# Minibinder variants against the transcriptional repressor PagR

The target is the transcriptional repressor PagR from the PVC group.

Target sequence: MLGGMKTNSTPCPPLVSIADMARMAKVLKLLAHPYRLKIVDILDREKAVPVHTLTQQLRQPQALVSNHLRKMLQAGLVARERRGKEVWYSVGDRRSLTILNCMRAKKGVA

Starting binder: SEALERGGTPEERPAARLARRIREKRNRRGFLRWSLGFLRGFIEEAEEEGDEEMAAIYSEMYDRFAEKLEETLEELAELEALQ

Predicted complex (target, then binder):
């Protein structure tokens, strides 16, 4: 009879632990910036890119882009890898993609 | 006859797929509800710090998530009606 438990206006049980939601809240706070969301969008589509690709696509000064990347790297939202003389960035914490999808229109709203 | 068009009994593939979609929408509903709570806190924090730019950014994100929550609730209601 355990599966037949009656619940009326019970709050929806957490789908993830409170620790997971705290991490998600930190990710939300860091990604709540247009350039950081755009960085994740570019990395999702192109898998990995060097910094110059990001500065070109964002059309922003390298100092601004590098500052965002540094903060995102410190928080684990992006990863970096040296490939010869260049540093390449890719998506780190995949929870950033969950947030990006909430910010994008998947299909037209009818 | 509609059950046959779905490639099996109603309780076989279509019922399992429906249950999975409902579960996924319920997970999204929970995530969005919790996320809206955090975004409200971020707005308040930015306002206390006088950071009007970040307060506006968090508010826009709040509005987008609220729209997604309403969308999810509508989809969930439709899916649950099919059970």
């Amino acid at each position: 009879m355990l599966g037949g438990m009656k619940t009326n206006s019970t709050p929806c049980p957490p789908l993830v632990s409170i620790a997971d939601m705290a991490r998600m809240a930190k990710v939300l706070k860091l990604l709540a910036h247009p350039y950081r969301l755009k960085i994740v969008d570019i990395l999702d589509r192109e898998k990995a890119v060097p910094v110059h690709t990001l500065t070109q696509q964002l059309r922003q000064p390298q100092a601004l882009v590098s500052n965002h990347l540094r903060k995102m790297l410190q928080a684990g939202l992006v990863a970096r890898e040296r490939r010869g003389k260049e540093v390449w960035y890719s998506v780190g914490d995949r929870r950033s993609l969950t947030i990006l999808n909430c910010m994008r229109a998947k299909k037209g709203v009818a | 006859s509609e059950a046959l068009e779905r490639g099996g009994t109603p309780e076989e593939r279509p019922a399992a797929r429906l249950a999975r979609r409902i579960r996924e929408k319920r997970n999204r509903r929970g995530f969005l509800r919790w996320s809206l709570g955090f975004l409200r806190g971020f707005i308040e924090e930015a306002e206390e710090e006088g950071d009007e730019e970040m307060a506006a950014i968090y508010s826009e994100m709040y509005d987008r998530f609220a729209e997604k929550l309403e969308e999810t609730l509508e989809e969930l209601a439709e899916l649950e009606a099919l059970q």

All structures here are modeled, so every effect on binding is a prediction rather than a measurement.

## Asn27 to Leu and Ser35 to Ile

Both mutations lie in binder helix 2, where Asn27 has no lasting target contact and Ser35 grazes the target's Leu28. The calculation strongly disfavors the design, and the starting binder remains the baseline. No reliable bound arrangement emerges, so contacts cannot explain the loss.

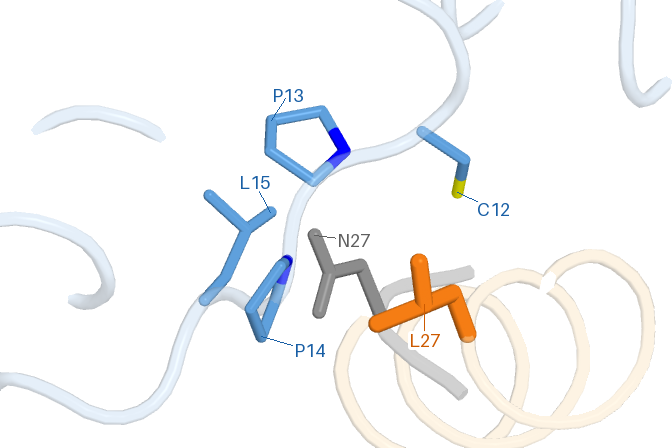
Asn27 to Leu, with the old side chain gray, the new one orange, and target Cys12, Pro13, Pro14 and Leu15 blue. Only one of the repeated predictions is pictured each time, with dashes for its possible hydrogen bonds; the description keeps to bonds found in a majority of the models.

## Trp34 to Phe and Tyr58 to Arg

Trp34 in helix 2 rests on target Met21, while Tyr58 in helix 3 meets target Lys29 and Ala32. This design is predicted to bind far better and becomes the baseline. Phe34 reaches target Leu15, Met21, Met24 and Ala25, and Arg58 keeps only Ala32. Elsewhere, binder Asn27 gains target Pro14 and binder Ile57 loses Ala32. The smaller ring may settle better into the methionine-rich patch, though either mutation could be responsible.

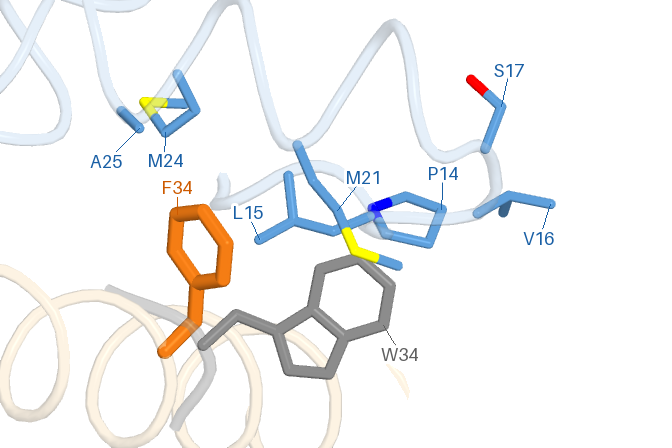
Trp34 to Phe among target residues including Leu15, Met21, Met24 and Ala25.

## Glu45 to Met and Ile57 to Ala

Glu45 in helix 2 forms a salt bridge with target Lys29, and Ile57 in helix 3 touches target Pro34. Predicted binding is far worse, and both mutations are dropped. The model cannot place the binder with confidence. Losing the charge pair, the nonpolar cover over Pro34, or both may be the cause.

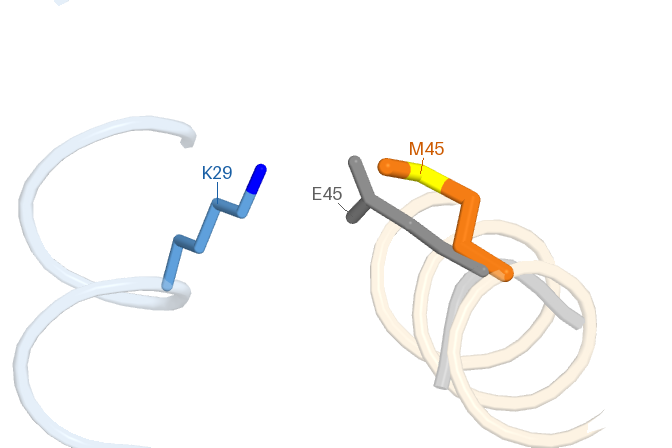
Glu45 to Met beside target Lys29, with the variant overlaid on the baseline's pose.

## Phe34 to Tyr and Phe42 to Asn

Phe34 occupies the patch around target Met21, and Phe42, further along helix 2, lies against target Leu28 and Lys29. The pair is strongly disfavored, so the baseline stands. There is no dependable complex to inspect, but both mutations bring polar groups to nonpolar contacts, where shedding water is probably costly.

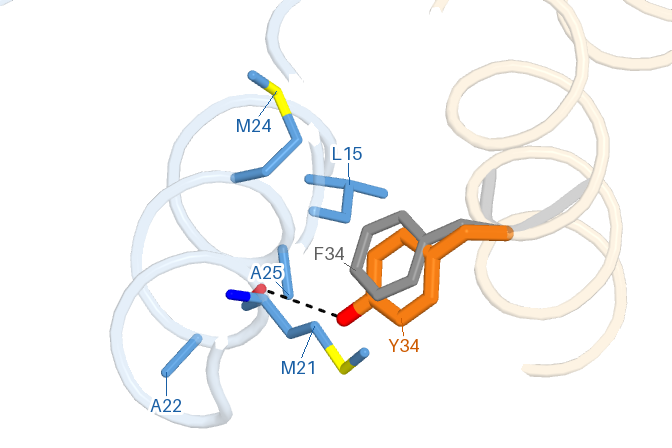
Phe34 to Tyr with target Leu15, Met21, Ala22, Met24 and Ala25.

## Asn27 to Trp and Leu39 to Pro

In the baseline, Asn27 touches target Pro13 and Pro14, and Leu39 touches target Leu28. The design is predicted to bind far worse and is set aside. Its placement on the target is uncertain. Proline lacks a backbone amide hydrogen and may disrupt helix 2, while tryptophan may crowd the target's loop.

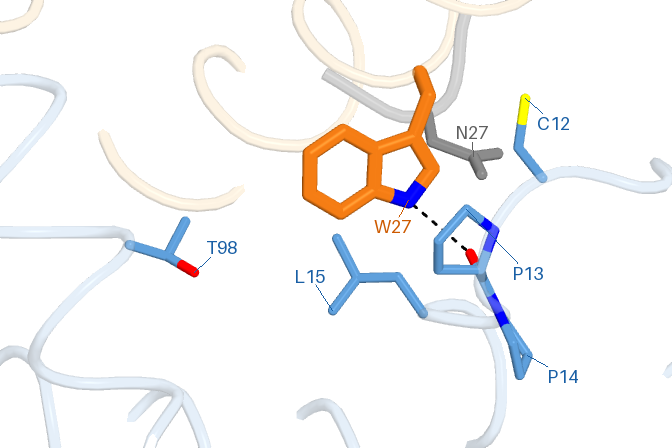
Asn27 to Trp near target Cys12 through Leu15 and Thr98.

## Leu39 to Ile

Here Leu39, which leans on target Leu28, changes alone. The calculation shows essentially no preference, and leucine stays. Ile39 only brushes Leu28, suggesting that close packing from this position is not critical.

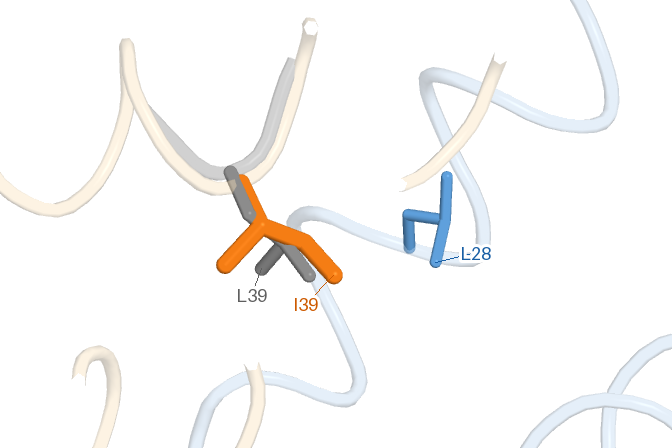
Leu39 to Ile beside target Leu28.

## Phe38 to Leu

Phe38 in helix 2 sits against target Ala25. The mutation is favored by the calculation and joins the baseline. Leu38 keeps Ala25 and adds target Leu28. A branched aliphatic side chain probably fits between these neighboring helical turns better than a flat ring does.

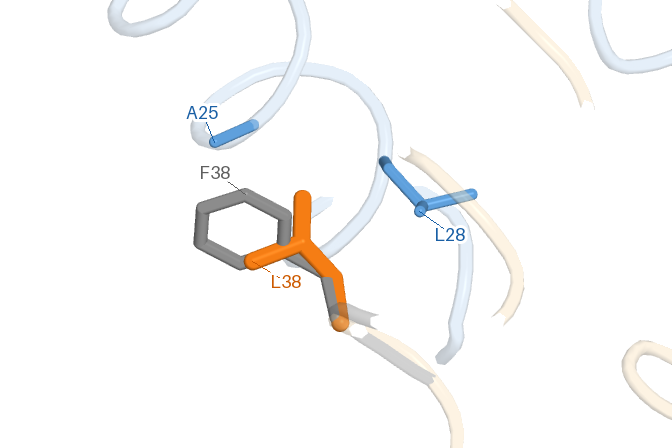
Phe38 to Leu with target Ala25 and Leu28.

## Asn27 to Leu

Asn27, in contact with target Pro14, now becomes leucine with no accompanying mutation. Predicted binding is worse, so asparagine is kept. Leu27 still touches Pro14, which leaves the loss unexplained by contacts, although a polar side chain may suit this site better.

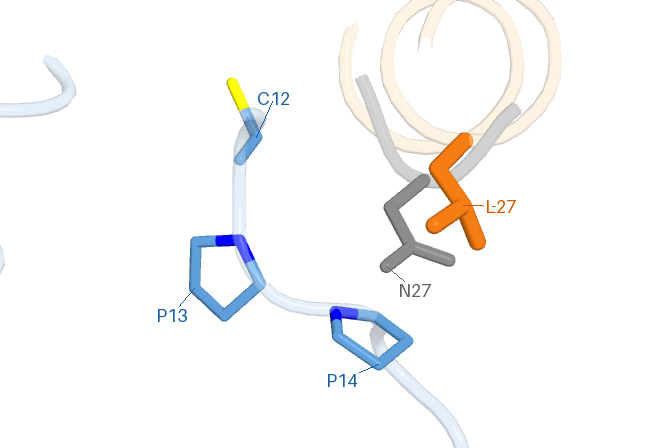
Asn27 to Leu alongside target Cys12, Pro13 and Pro14.

## Asn27 to Phe

An aromatic ring replaces the same asparagine next to target Pro14. This design is heavily disfavored and goes no further. Phe27 touches target Pro13 instead, while binder Phe31 loses target Cys12 and binder Phe34 loses target Leu15. Bulk here appears to unsettle the loop's packing against neighboring binder residues.

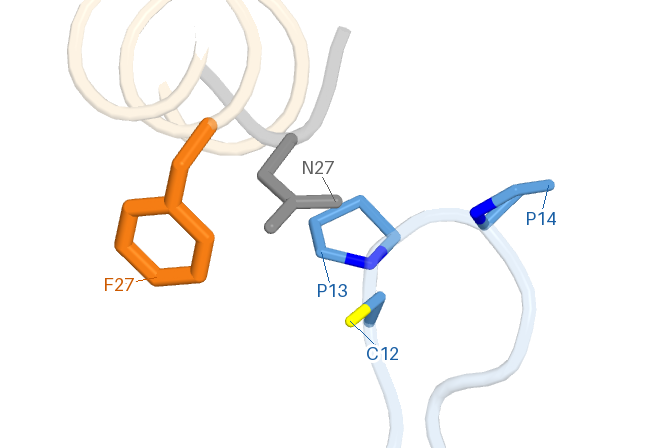
Asn27 to Phe alongside target Cys12, Pro13 and Pro14.

## Glu45 to Asp and Arg58 to Lys

Glu45 pairs with target Lys29, and in the current baseline Arg58 both touches target Ala32 and hydrogen bonds to its backbone. Predicted binding is about the same, and the baseline is retained. The shorter Asp45 loses the salt bridge, and Lys58 touches Ala32 without the hydrogen bond. Neither polar interaction seems essential, perhaps because water competes for these groups.

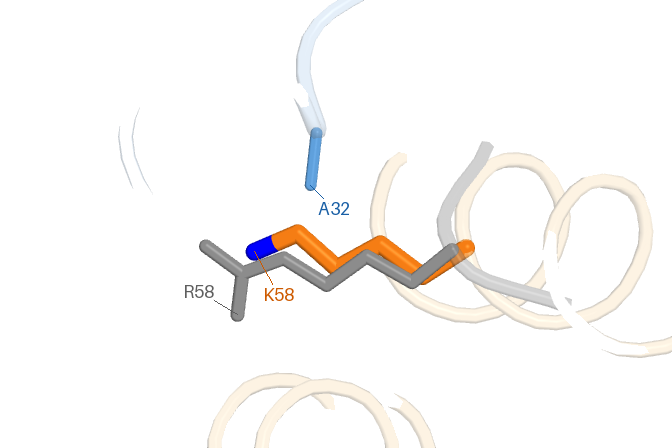
Arg58 to Lys next to target Ala32.

## Gly30 to Ile and Phe34 to Met

Gly30 in helix 2 makes no consistent target contact, whereas Phe34 touches target Leu15, Met21 and Met24. The calculation disfavors the pair, and neither is adopted. Ile30 finds no partner, and Met34 keeps both methionines but loses Leu15. A flexible chain may fill the patch less well than a ring, though Ile30 could also contribute.

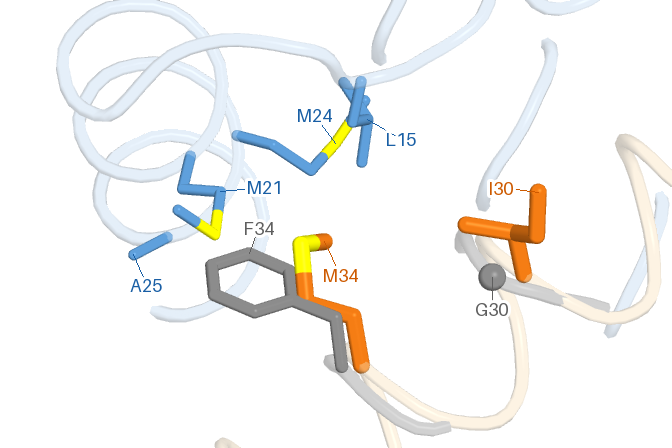
Phe34 to Met and Gly30 to Ile, with target Leu15, Met21, Met24 and Ala25.

## Met54 to Phe and Arg64 to Tyr

On helix 3, Met54 covers target His33 and Pro34, and Arg64 lies along target Met103. The design is predicted to bind far worse, leaving the baseline in place. Phe54 retains only His33, while Tyr64 still meets Met103. Binder Arg28 gains a hydrogen bond to the backbone of target Cys102, but binder Phe31 loses target Thr98, and binder Leu39 and Phe65 lose target Leu28. Such scattered changes suggest that the whole binder shifts.

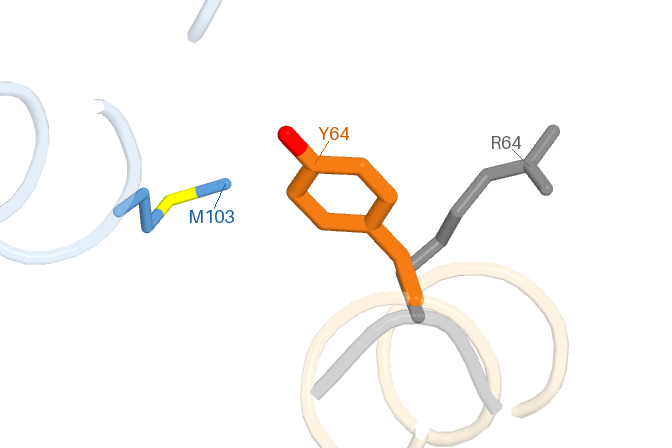
Arg64 to Tyr beside target Met103, with the old binder overlaid on the new pose.

## Phe31 to Leu and Glu71 to Leu

Phe31 in helix 2 nestles among target Cys12, Met24, Thr98 and Ile99, and Glu71 in helix 3 skims target Lys106. The calculation strongly disfavors this design, and it is discarded. Leu31 loses Thr98 and Ile99, Leu71 has no stable contact, and binder Met61 loses target Leu37. Leucine at 31 is plausibly too small to bridge separate target helices, although its effect is not isolated.

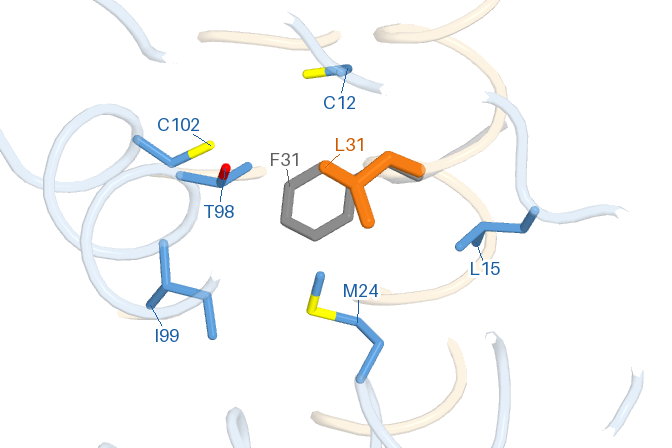
Phe31 to Leu among target Cys12, Leu15, Met24, Thr98, Ile99 and Cys102.

## Glu45 to Asp and Phe65 to Asp

Glu45 pairs with target Lys29, and Phe65 in helix 3 presses on target Leu28, Ile99, Cys102 and Met103. Predicted binding falls sharply, so the baseline holds. No trustworthy pose results. Because Asp45 is tolerated alongside Lys58, the likelier cause is Asp65, which puts a small charged group where a ring covered nonpolar surface.

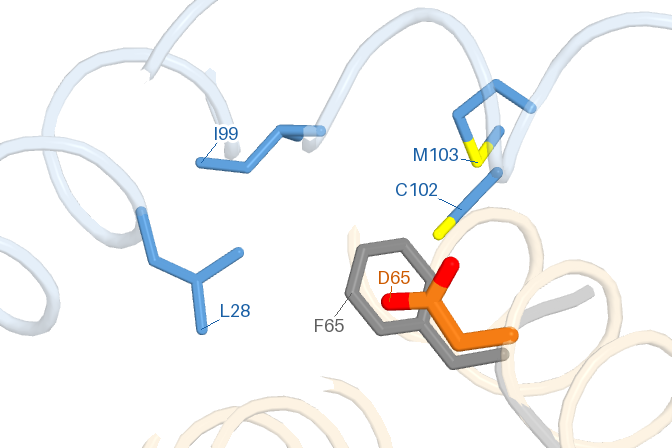
Phe65 to Asp with target Leu28, Ile99, Cys102 and Met103, the variant overlaid on the baseline's pose.

## Ile43 to Val and Ile57 to Phe

Ile43 in helix 2 has no regular target partner, and Ile57 touches only target Pro34. The design is predicted to bind better, and both mutations enter the baseline. Val43 stays out of contact, while Phe57 spreads across target Ala32, His33, Pro34 and Leu37, the last of which binder Met61 gives up. The ring's broader coverage is the likely benefit, though Val43 is not tested separately.

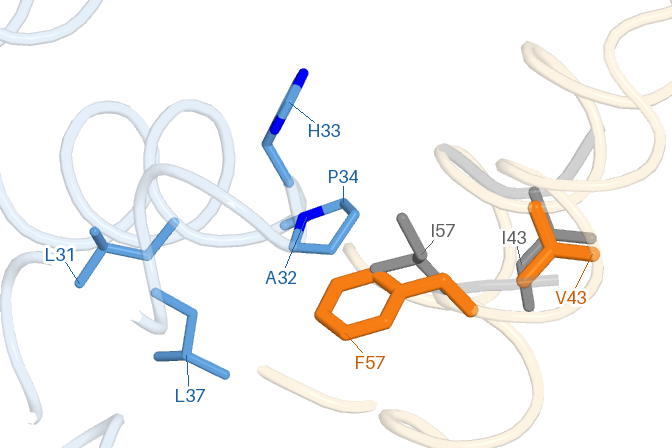
Ile57 to Phe and Ile43 to Val, with target Leu31 through Pro34 and Leu37.

## Glu45 to Gln

A neutral amide replaces the carboxylate that pairs with target Lys29. The prediction hardly moves, and Glu45 remains. Gln45 makes no persistent contact, again suggesting that the salt bridge is dispensable. In hindsight, this points toward Ala57 in the loss seen with Met45 and Ala57, without clearing methionine.

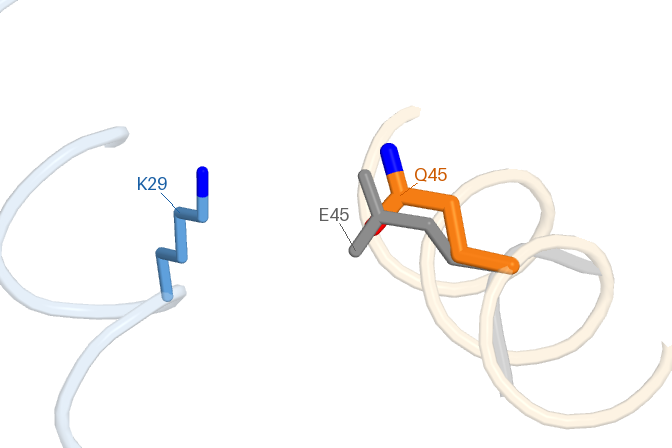
Glu45 to Gln beside target Lys29.

## Arg64 to Phe

Arg64 rests on target Met103 and hydrogen bonds to its backbone. The mutation is neither favored nor disfavored, so arginine stays. Phe64 preserves the packing without the hydrogen bond, which may be all this site needs. Since a ring is tolerated here, Phe54 becomes the stronger suspect in the design that pairs it with Tyr64, though tyrosine's hydroxyl could matter.

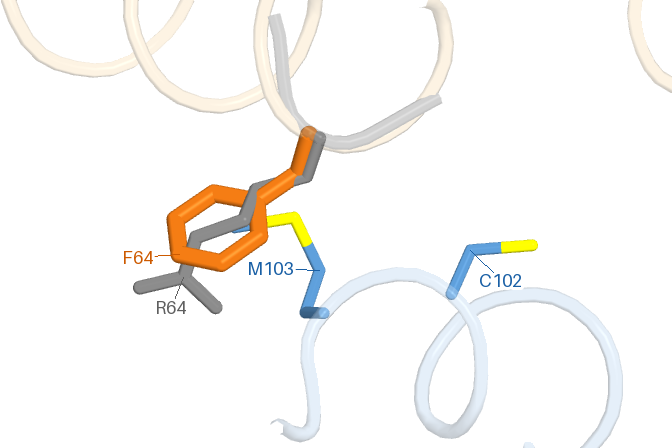
Arg64 to Phe with target Cys102 and Met103.

## The final design

The best design carries Trp34 to Phe, Phe38 to Leu, Ile43 to Val, Ile57 to Phe and Tyr58 to Arg. It is predicted to bind far better than the start, with a confidently modeled interface.

Final binder: SEALERGGTPEERPAARLARRIREKRNRRGFLRFSLGLLRGFVEEAEEEGDEEMAAFRSEMYDRFAEKLEETLEELAELEALQ

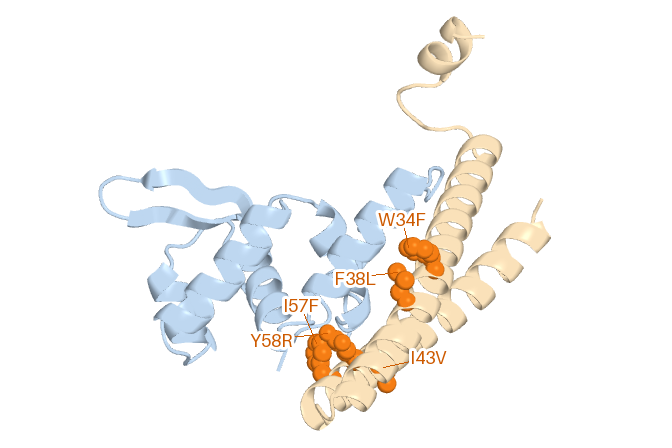
The final complex, with the target pale blue, the binder pale orange and side chains that differ from the start as orange spheres.

## What PagR wants from a binder

The predictions favor nonpolar side chains of well-matched size along binder helices 2 and 3. On helix 2, that means Phe31 bridging target Met24, Thr98 and Ile99, Phe34 on the target's Leu15 and Met21 patch, and Leu38 and Phe42 around target Leu28. On helix 3, it means Met54 and Phe57 over target His33 and Pro34, and Phe65 between target Leu28 and Met103. Among these, only Leu38 is supported by a single mutation, and the rest are inferred from pairs.

The polar interactions of binder residues 45, 58 and 64 appear replaceable, while position 27 favors the small, polar asparagine over leucine or phenylalanine. The calculations argue against designs with bulk at 27, proline within helix 2, or polar or smaller replacements for the binder's interface phenylalanines.